Swaps in a minibinder against an ArsR family regulator

The surface that the binder covered was mostly one helix of the target, a bacterial transcriptional regulator of the ArsR family. That helix began with a proline and a threonine, displayed a phenylalanine midway along, and ended in a cluster of charged side chains.

Target sequence: METQDVVRALSALAHESRLTLFRLLVARGPSGMAAGDIAKAIGVGPTAMSFHLKELDRAGLLRSWRDGRYIRYAVQVEGVRALLTYLTEDCCGGHPELCGEGWQPDRNLECVCEGEERHD

Starting minibinder, 90 residues: GLEELQDLSDEELENVMDEGFAIAERARDDNSTLDVTRLRAAAVRYEMAFAVAAAQLRQAGGDHSLELLEQFEGIRARYLDLVRALLAAQ

This is the structural model for those sequences.
């Protein structure tokens, strides 16, 4: 993931409604939610919601697919992992304390340092 | 008019459309005396905001803008169906 892609992803998350919907979709898992259901859950109108979802989708943080006449959205796990890896890759270079005892991602988001973690 | 809407940001245009949709939904849900003048005025403003937003999305082009336009067109279709149903019940 290039620095430019990271800036795009962080910029897409830098909005209260987009942060809220993103966290809702994290909790829903791979089945995702239809755009209308997301809009109702966070109290955003349908037009604004379509824009917010598109912003996150363009940034590689969501994936979308057609489900009948509706569009469903879910977290793009590979995109989220790439972002977290970029932000934390120096933890494996000798500063694991920056990943912190308070930072405990689930097993799917663990820090992976190919040359250090597996071969130490 | 349309001129004042052309100065609005994308977010402001979207909010105008969503306000119109909310007015129509409230009119449906309240089941009280329909304010036809207010409903029609909101519909005119909705259509003006949609026209501006659609023109901007077409001019920008690309898959993401055109896909968003498709989504806006679907919302507009549902909105107009709702407004027509409310007016026909008069």
């Amino acid at each position: 993931m290039e620095t430019q892609d990271v800036v795009r992803a962080l910029s897409a998350l830098a909005h209260e409604s987009r942060l809220t919907l993103f966290r809702l979709l994290v909790a829903r898992g791979p089945s995702g939610m239809a755009a209308g259901d997301i809009a109702k859950a966070i109290g955003v109108g349908p037009t604004a919601m379509s824009f917010h979802l598109k912003e996150l989708d363009r940034a590689g943080l969501l994936r979308s697919w057609r489900d009948g006449r509706y569009i469903r959205y879910a977290v793009q796990v590979e995109g989220v992992r790439a972002l977290l890896t970029y932000l934390t890759e120096d933890c494996c270079g000798g500063h694991p304390e920056l990943c912190g005892e308070g930072w405990q991602p689930d097993r799917n988001l663990e820090c992976v340092c190919e040359g250090e973690e597996r071969h130490d | 008019g349309l001129e004042e809407l052309q100065d609005l940001s994308d977010e402001e245009l979207e909010n105008v459309m969503d306000e119109g949709f909310a007015i129509a939904e409230r009119a449906r849900d309240d089941n009280s005396t329909l304010d036809v003048t207010r409903l029609r005025a909101a519909a005119v403003r909705y259509e003006m905001a949609f026209a501006v937003a659609a023109a901007q999305l077409r001019q920008a082009g690309g898959d993401h803008s055109l896909e968003l336009l498709e989504q806006f067109e679907g919302i507009r279709a549902r909105y107009l169906d709702l407004v027509r149903a409310l007016l026909a019940a008069q």

Every effect described here reflects how a predictive model rated the interface, so structures and outcomes alike were computed rather than measured. Each mutant was compared with its parent, the best design up to that point, and every swap was made in the binder, which met the target with its second and fourth helices.

The first mutant changed glutamate 14 to aspartate in the second helix, where the glutamate had rested against target Thr47 and Phe51. Predicted affinity fell sharply, and no reliable bound arrangement emerged. Aspartate holds its charge closer to the backbone and suits helices less well, either of which may have unsettled this contact.

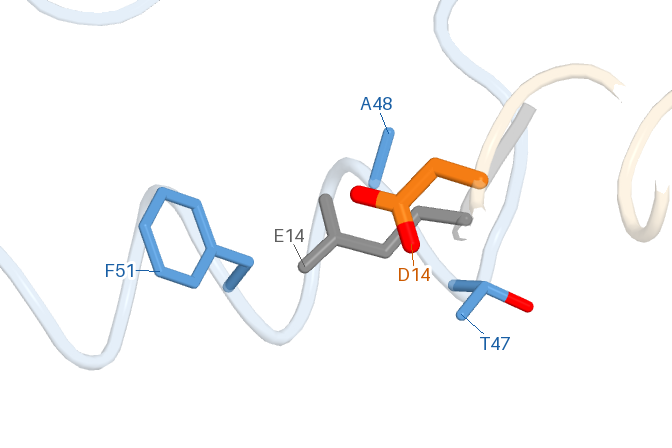
Glutamate 14 to aspartate on the parent's pose, with the old side chain gray, the new one orange, and target Thr47, Ala48 and Phe51 blue. The close-ups each come from a single predicted structure, whose polar contacts are dashed; the description keeps to bonds found in a majority of the models.

Next came aspartate 18 to histidine together with phenylalanine 72 to arginine. The aspartate had touched target Gly45 and Pro46 and hydrogen bonded to Thr47 and the backbone of Thr47 and Ala48, while the phenylalanine had leaned on Thr47. The pair was predicted to diminish binding severely, and the binder could not be placed with confidence. Lost hydrogen bonds or a buried charge could each have been responsible.

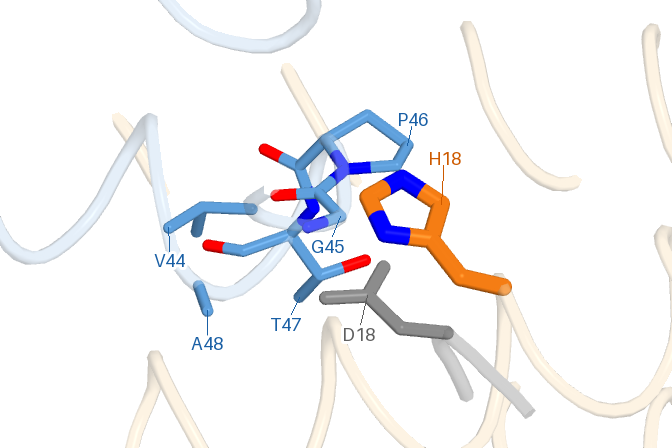
Aspartate 18 to histidine on the parent's pose, beside target Val44 through Ala48.

In the fourth helix, swapping isoleucine 75 to threonine altered a contact with target Pro46. This was expected to reduce affinity greatly, and it left the binding mode uncertain. Threonine is branched like isoleucine but smaller and polar, so it probably made a poor partner for the nonpolar proline ring.

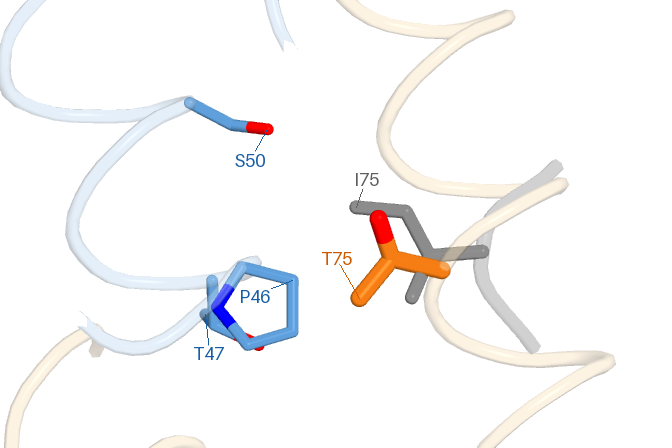
Isoleucine 75 to threonine, near target Pro46, Thr47 and Ser50.

Aspartate 18 to alanine, made alone, replaced the side chain that hydrogen bonded to target Thr47 and Ala48. Predicted affinity fell steeply, with no dependable complex to inspect. Backbone amides in the first turn of a helix lack partners within it, and the aspartate probably capped these on the target, which a methyl group cannot do.

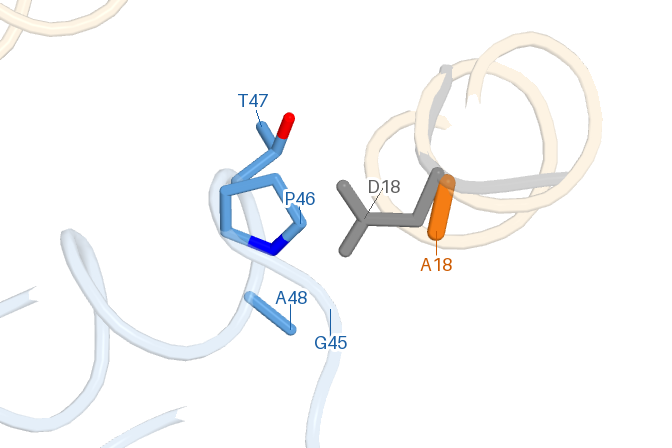
Aspartate 18 to alanine on the parent's pose, with target Gly45 through Ala48.

Another mutant took isoleucine 75 to valine, again at the contact with target Pro46. The swap was predicted to diminish binding. Valine still reached the proline, while binder Glu70 gained a salt bridge to target Arg66 and binder His64 lost contact with target Lys54. The penalty was milder than with threonine, suggesting that nonpolar character mattered most but that isoleucine's extra carbon also helped.

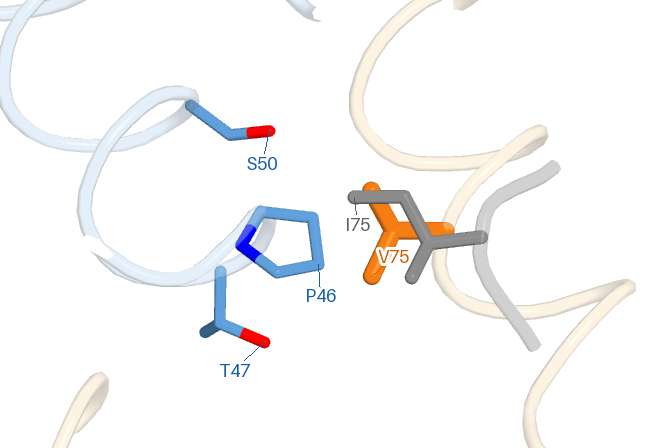
Isoleucine 75 to valine, alongside target Pro46, Thr47 and Ser50.

Serine 65 to aspartate changed a fourth-helix residue that had made no consistent contact with the target. Predicted affinity rose, and this mutant became the parent. The aspartate only grazed target Arg58, and binder His64 lost its contact with target Lys54. Attraction to the target's nearby positive charges was a plausible cause, although so faint a contact explained little.

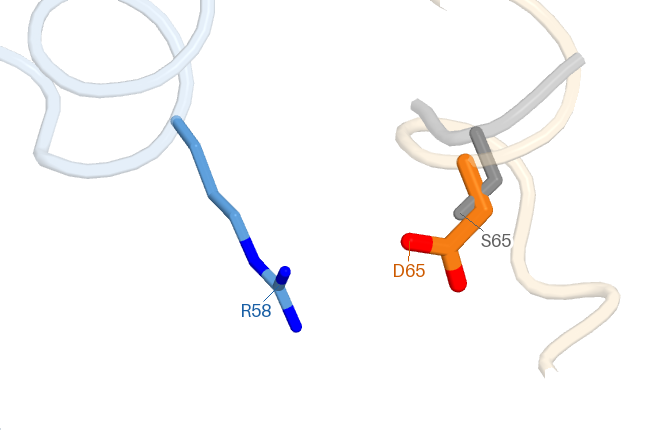
Serine 65 to aspartate, shown with target Arg58.

Isoleucine 75 to tryptophan then put a large aromatic ring in place of the side chain touching target Pro46. It was expected to reduce affinity drastically, and the model found no convincing placement for the binder. Taken with threonine and valine, this suggested a snug space suited to isoleucine's size.

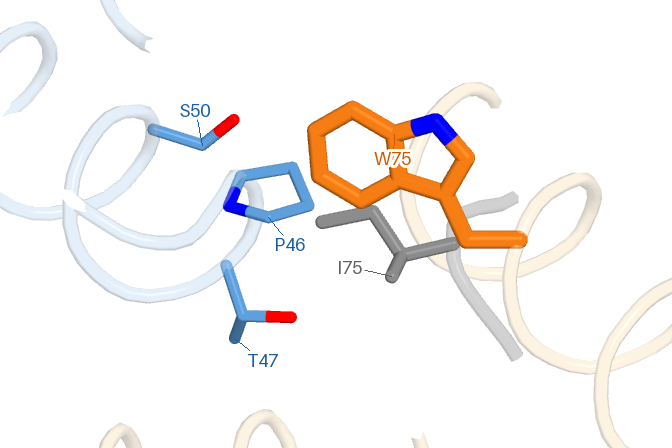
Isoleucine 75 to tryptophan, with target Pro46, Thr47 and Ser50.

A double mutant combined aspartate 65 to tyrosine with glutamate 70 to tryptophan. The aspartate had brushed target Arg58, whereas the glutamate had no lasting partner on the target. Predicted affinity fell far below the parent's, and the complex became ill defined. Removing negative charge near target arginines or adding bulky rings might have done this, but neither swap was tested alone.

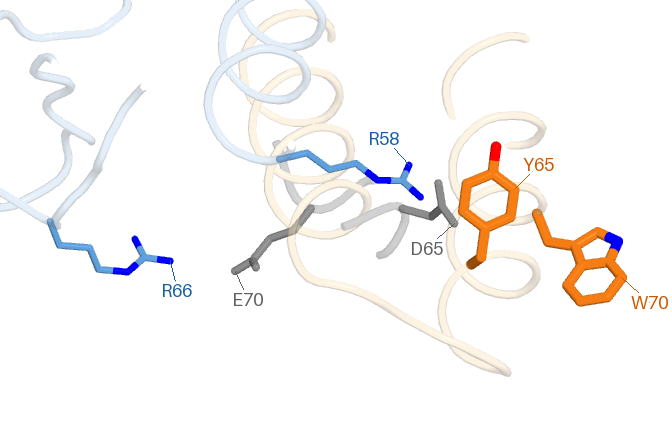
Aspartate 65 to tyrosine and glutamate 70 to tryptophan on the parent's pose, with target Arg58 and Arg66.

Glutamate 14 to alanine shortened a side chain that, in this parent, lay against target Thr47, Ala48 and Phe51. The swap was predicted to boost binding and was carried forward. Alanine kept the contacts with Thr47 and Ala48, while binder Asp10 and Glu11 now met target Phe51, and Glu11 also reached target His52. A small, uncharged, helix-favoring residue probably let the helices settle together in a way that aspartate had not.

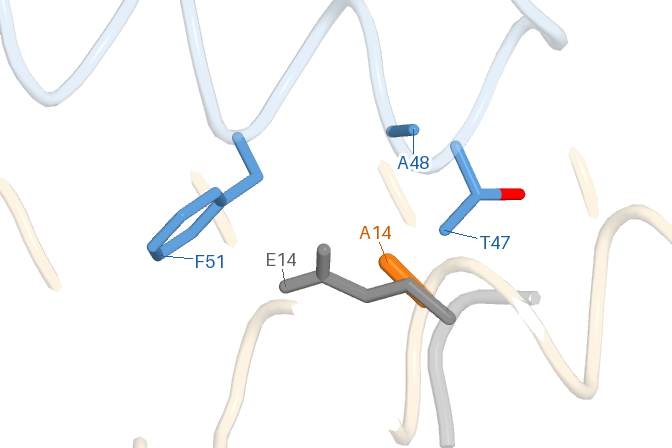
Glutamate 14 to alanine, facing target Thr47, Ala48 and Phe51.

Aspartate 10 to tryptophan was paired with glutamate 70 to glutamine. Of the old residues, only the aspartate had steadily touched the target, at Phe51. The combination was expected to reduce affinity. Tryptophan still met Phe51 and glutamine found no steady partner, but binder Phe72 lost target Ser50, and binder His64 and Glu67 drew away from target Asp57. The large ring may have shifted the binder, though the lost charge at position 70 could also have contributed.

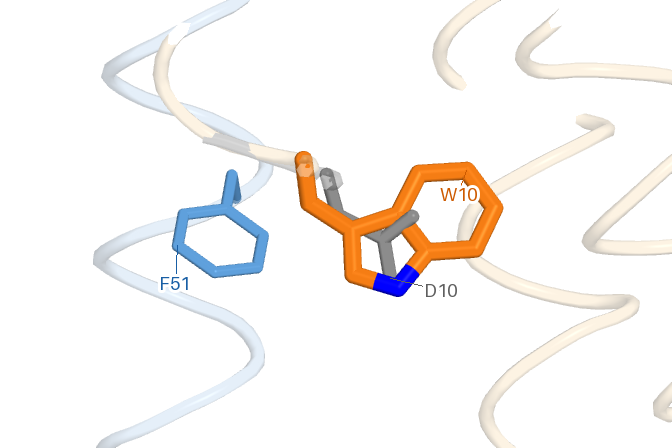
Aspartate 10 to tryptophan, next to target Phe51.

Phenylalanine 21 to arginine and leucine 68 to valine changed both contacting helices at once. The phenylalanine had covered target Pro46, and the leucine had sat among target Ser50, Phe51 and Lys54. A large fall in predicted affinity followed, with no trustworthy docked structure. A charge beside the proline or a shorter residue less suited to a helix could have been the cause.

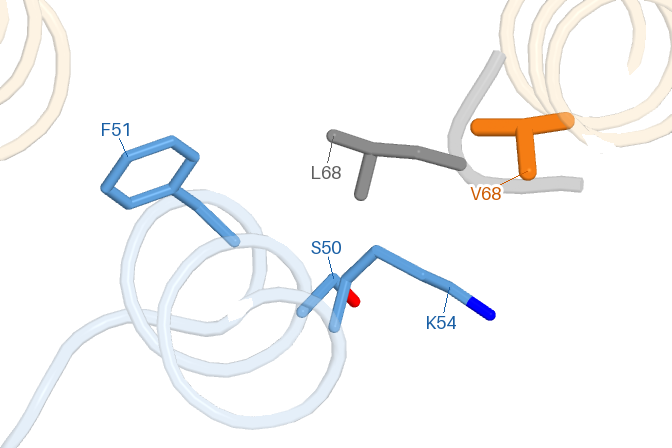
Leucine 68 to valine on the parent's pose, with target Ser50, Phe51 and Lys54.

Glutamate 67 to tryptophan replaced a residue that formed a salt bridge with target Lys54 but also sat near the like charge of target Asp57. It was predicted to diminish binding strongly. The tryptophan lay against target Arg66 and Ile71 instead, and binder Asp65, which in the parent now paired with target Arg58, switched to Lys54. The new packing apparently could not compensate for the disrupted charge pairs.

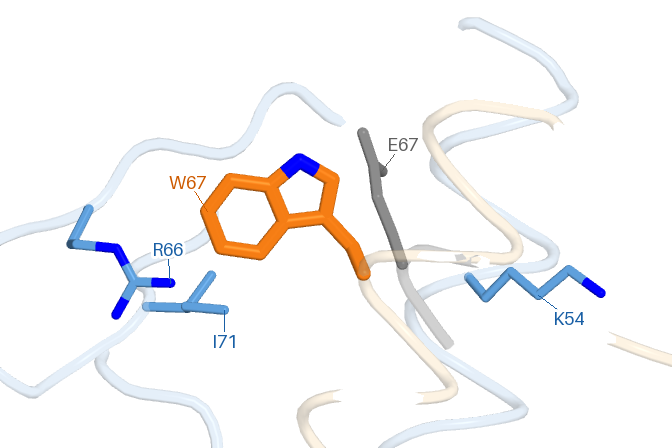
Glutamate 67 to tryptophan, with target Lys54, Arg66 and Ile71.

Aspartate 10 to methionine came with phenylalanine 21 to tyrosine, at positions touching target Phe51 and Pro46 respectively. Together they were expected to enhance affinity, and both passed into the new parent. Each residue kept its predecessor's partner. Flexible, nonpolar methionine may have suited the target's phenyl ring better than a carboxylate did, and tyrosine preserved an aromatic face for the proline, but the credit could not be divided.

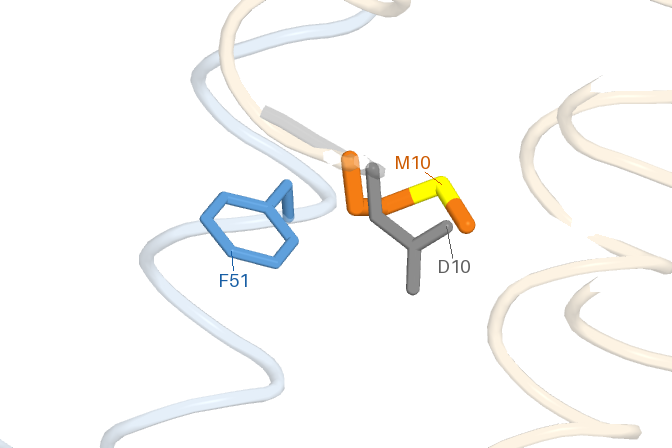
Aspartate 10 to methionine, beside target Phe51.

Leucine 68 to glutamate introduced a charge where the leucine had contacted target Ser50, Phe51 and Lys54. Predicted affinity was essentially unchanged, so the parent was retained. The glutamate lost Ser50 but stayed against Phe51 and Lys54 and formed a salt bridge with target Arg58. That bridge may have roughly offset the loss of nonpolar packing.

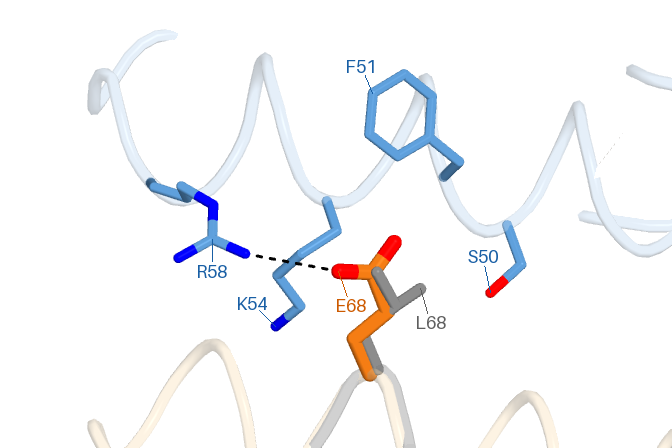
Leucine 68 to glutamate, among target Ser50, Phe51, Lys54 and Arg58.

Methionine 10 to glutamine was combined with glutamate 11 to asparagine. Both old residues had touched target Phe51, and the glutamate had also lain against target His15 and His52, hydrogen bonding to His15. Predicted affinity fell. The Phe51 contacts and the hydrogen bond survived, but asparagine no longer packed against either histidine. Its shorter reach, or the added polarity at position 10, may have accounted for the loss.

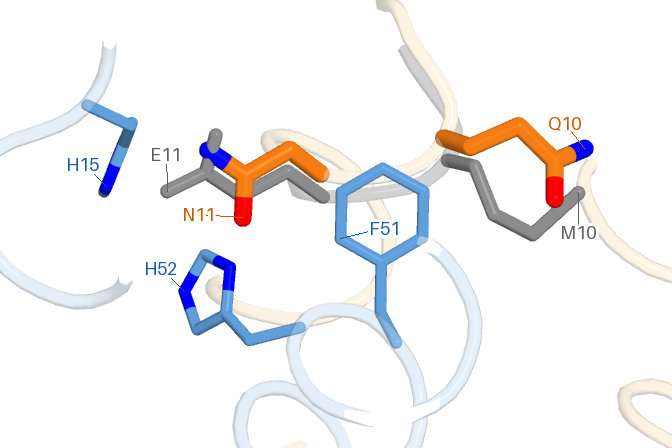
Methionine 10 to glutamine and glutamate 11 to asparagine, with target His15, Phe51 and His52.

Histidine 64 to aspartate altered a residue lying against target Lys54, Asp57 and Arg58. Predicted binding held about level, and the swap was not kept. The aspartate formed a salt bridge with Lys54 and still touched Arg58, but it sat close to the negative Asp57, from which binder Glu67 moved away. Attraction and repulsion seem to have balanced on this patch of mixed charge.

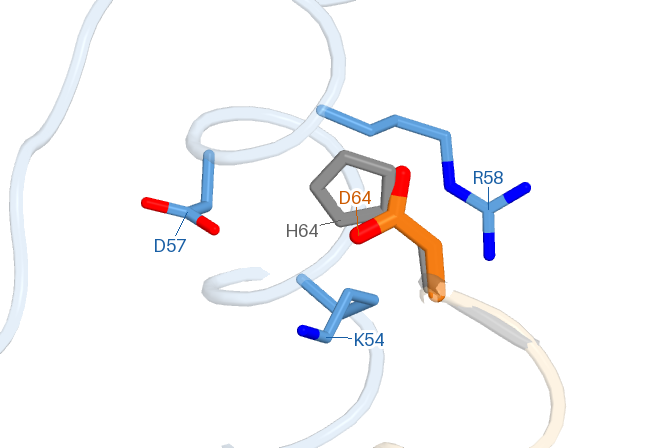
Histidine 64 to aspartate, opposite target Lys54, Asp57 and Arg58.

Glutamate 11 to tryptophan replaced the residue that hydrogen bonded to target His15 and touched target Phe51 and His52. This was expected to reduce affinity. The ring contacted all of these and target Ala48 as well, but the hydrogen bond disappeared. Broader contact was apparently worth less than glutamate's polar interaction.

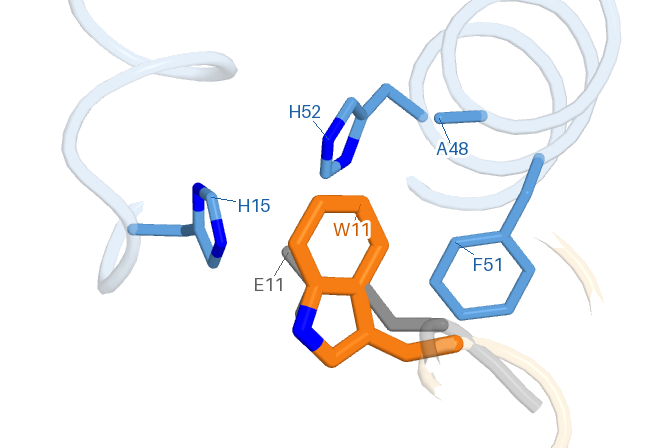
Glutamate 11 to tryptophan, with target His15, Ala48, Phe51 and His52.

Aspartate 18 to proline changed the residue that touched target Gly45 and hydrogen bonded to target Thr47 and Ala48. It was predicted to diminish binding severely, and no credible complex was obtained. Proline's side chain cannot accept those bonds, and it probably distorted the binder's helix too.

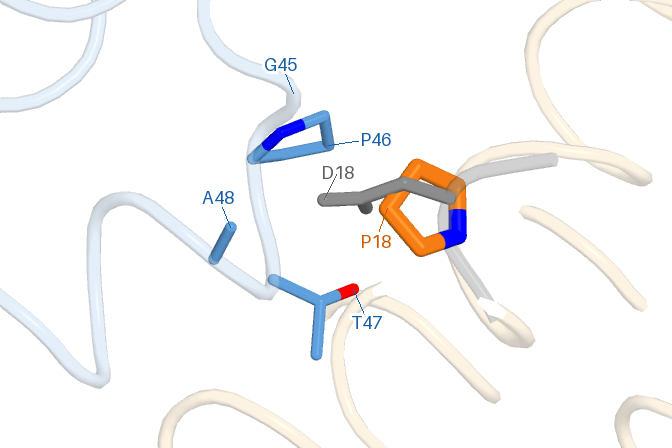
Aspartate 18 to proline on the parent's pose, near target Gly45 through Ala48.

The best design overall carried serine 65 to aspartate, glutamate 14 to alanine, aspartate 10 to methionine and phenylalanine 21 to tyrosine. Its predicted affinity stood far above that of the start, and its interface was modelled with confidence.

Final sequence: GLEELQDLSMEELANVMDEGYAIAERARDDNSTLDVTRLRAAAVRYEMAFAVAAAQLRQAGGDHDLELLEQFEGIRARYLDLVRALLAAQ

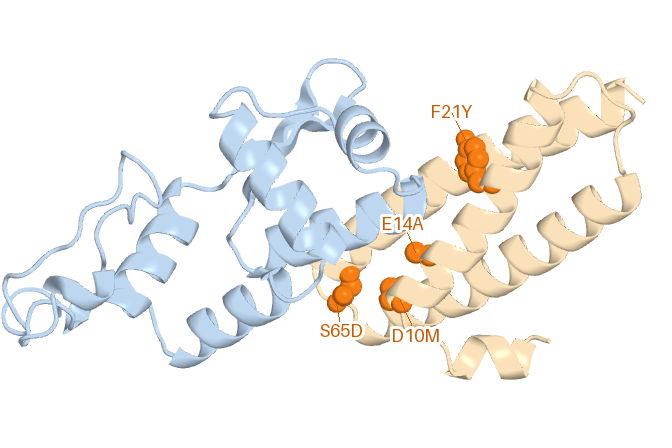
The whole final complex, with the target pale blue, the binder pale orange and the side chains that differ from the start as orange spheres.

The predictions favored a binder that gripped the beginning of the target helix. Binder Asp18 supplied the hydrogen bonds to target Thr47 and Ala48, and every mutant lacking it fared far worse. Around it, the best design covered target Pro46 with an aromatic ring at position 21 and isoleucine at 75, and target Thr47 with binder Met17 and Phe72. Smaller, polar and much bulkier replacements at 75 were all disfavored.

Toward the middle of the helix, the predictions preferred alanine to either acidic residue at binder position 14, and glutamate at 11, which could both bond to target His15 and reach target His52. Methionine at 10 appeared to suit target Phe51, although that position was only ever changed alongside another. Position 68 accepted leucine or glutamate, and the hydrogen bond from binder Gln71 to target Tyr73 went untested.

At the charged end, they favored binder Asp65 and Glu67, paired with target Arg58 and Lys54, while further acids at 64 or 68 brought no gain. They argued against trading those charge pairs for bulky aromatics, and no mutant that introduced a tryptophan matched its parent in predicted affinity.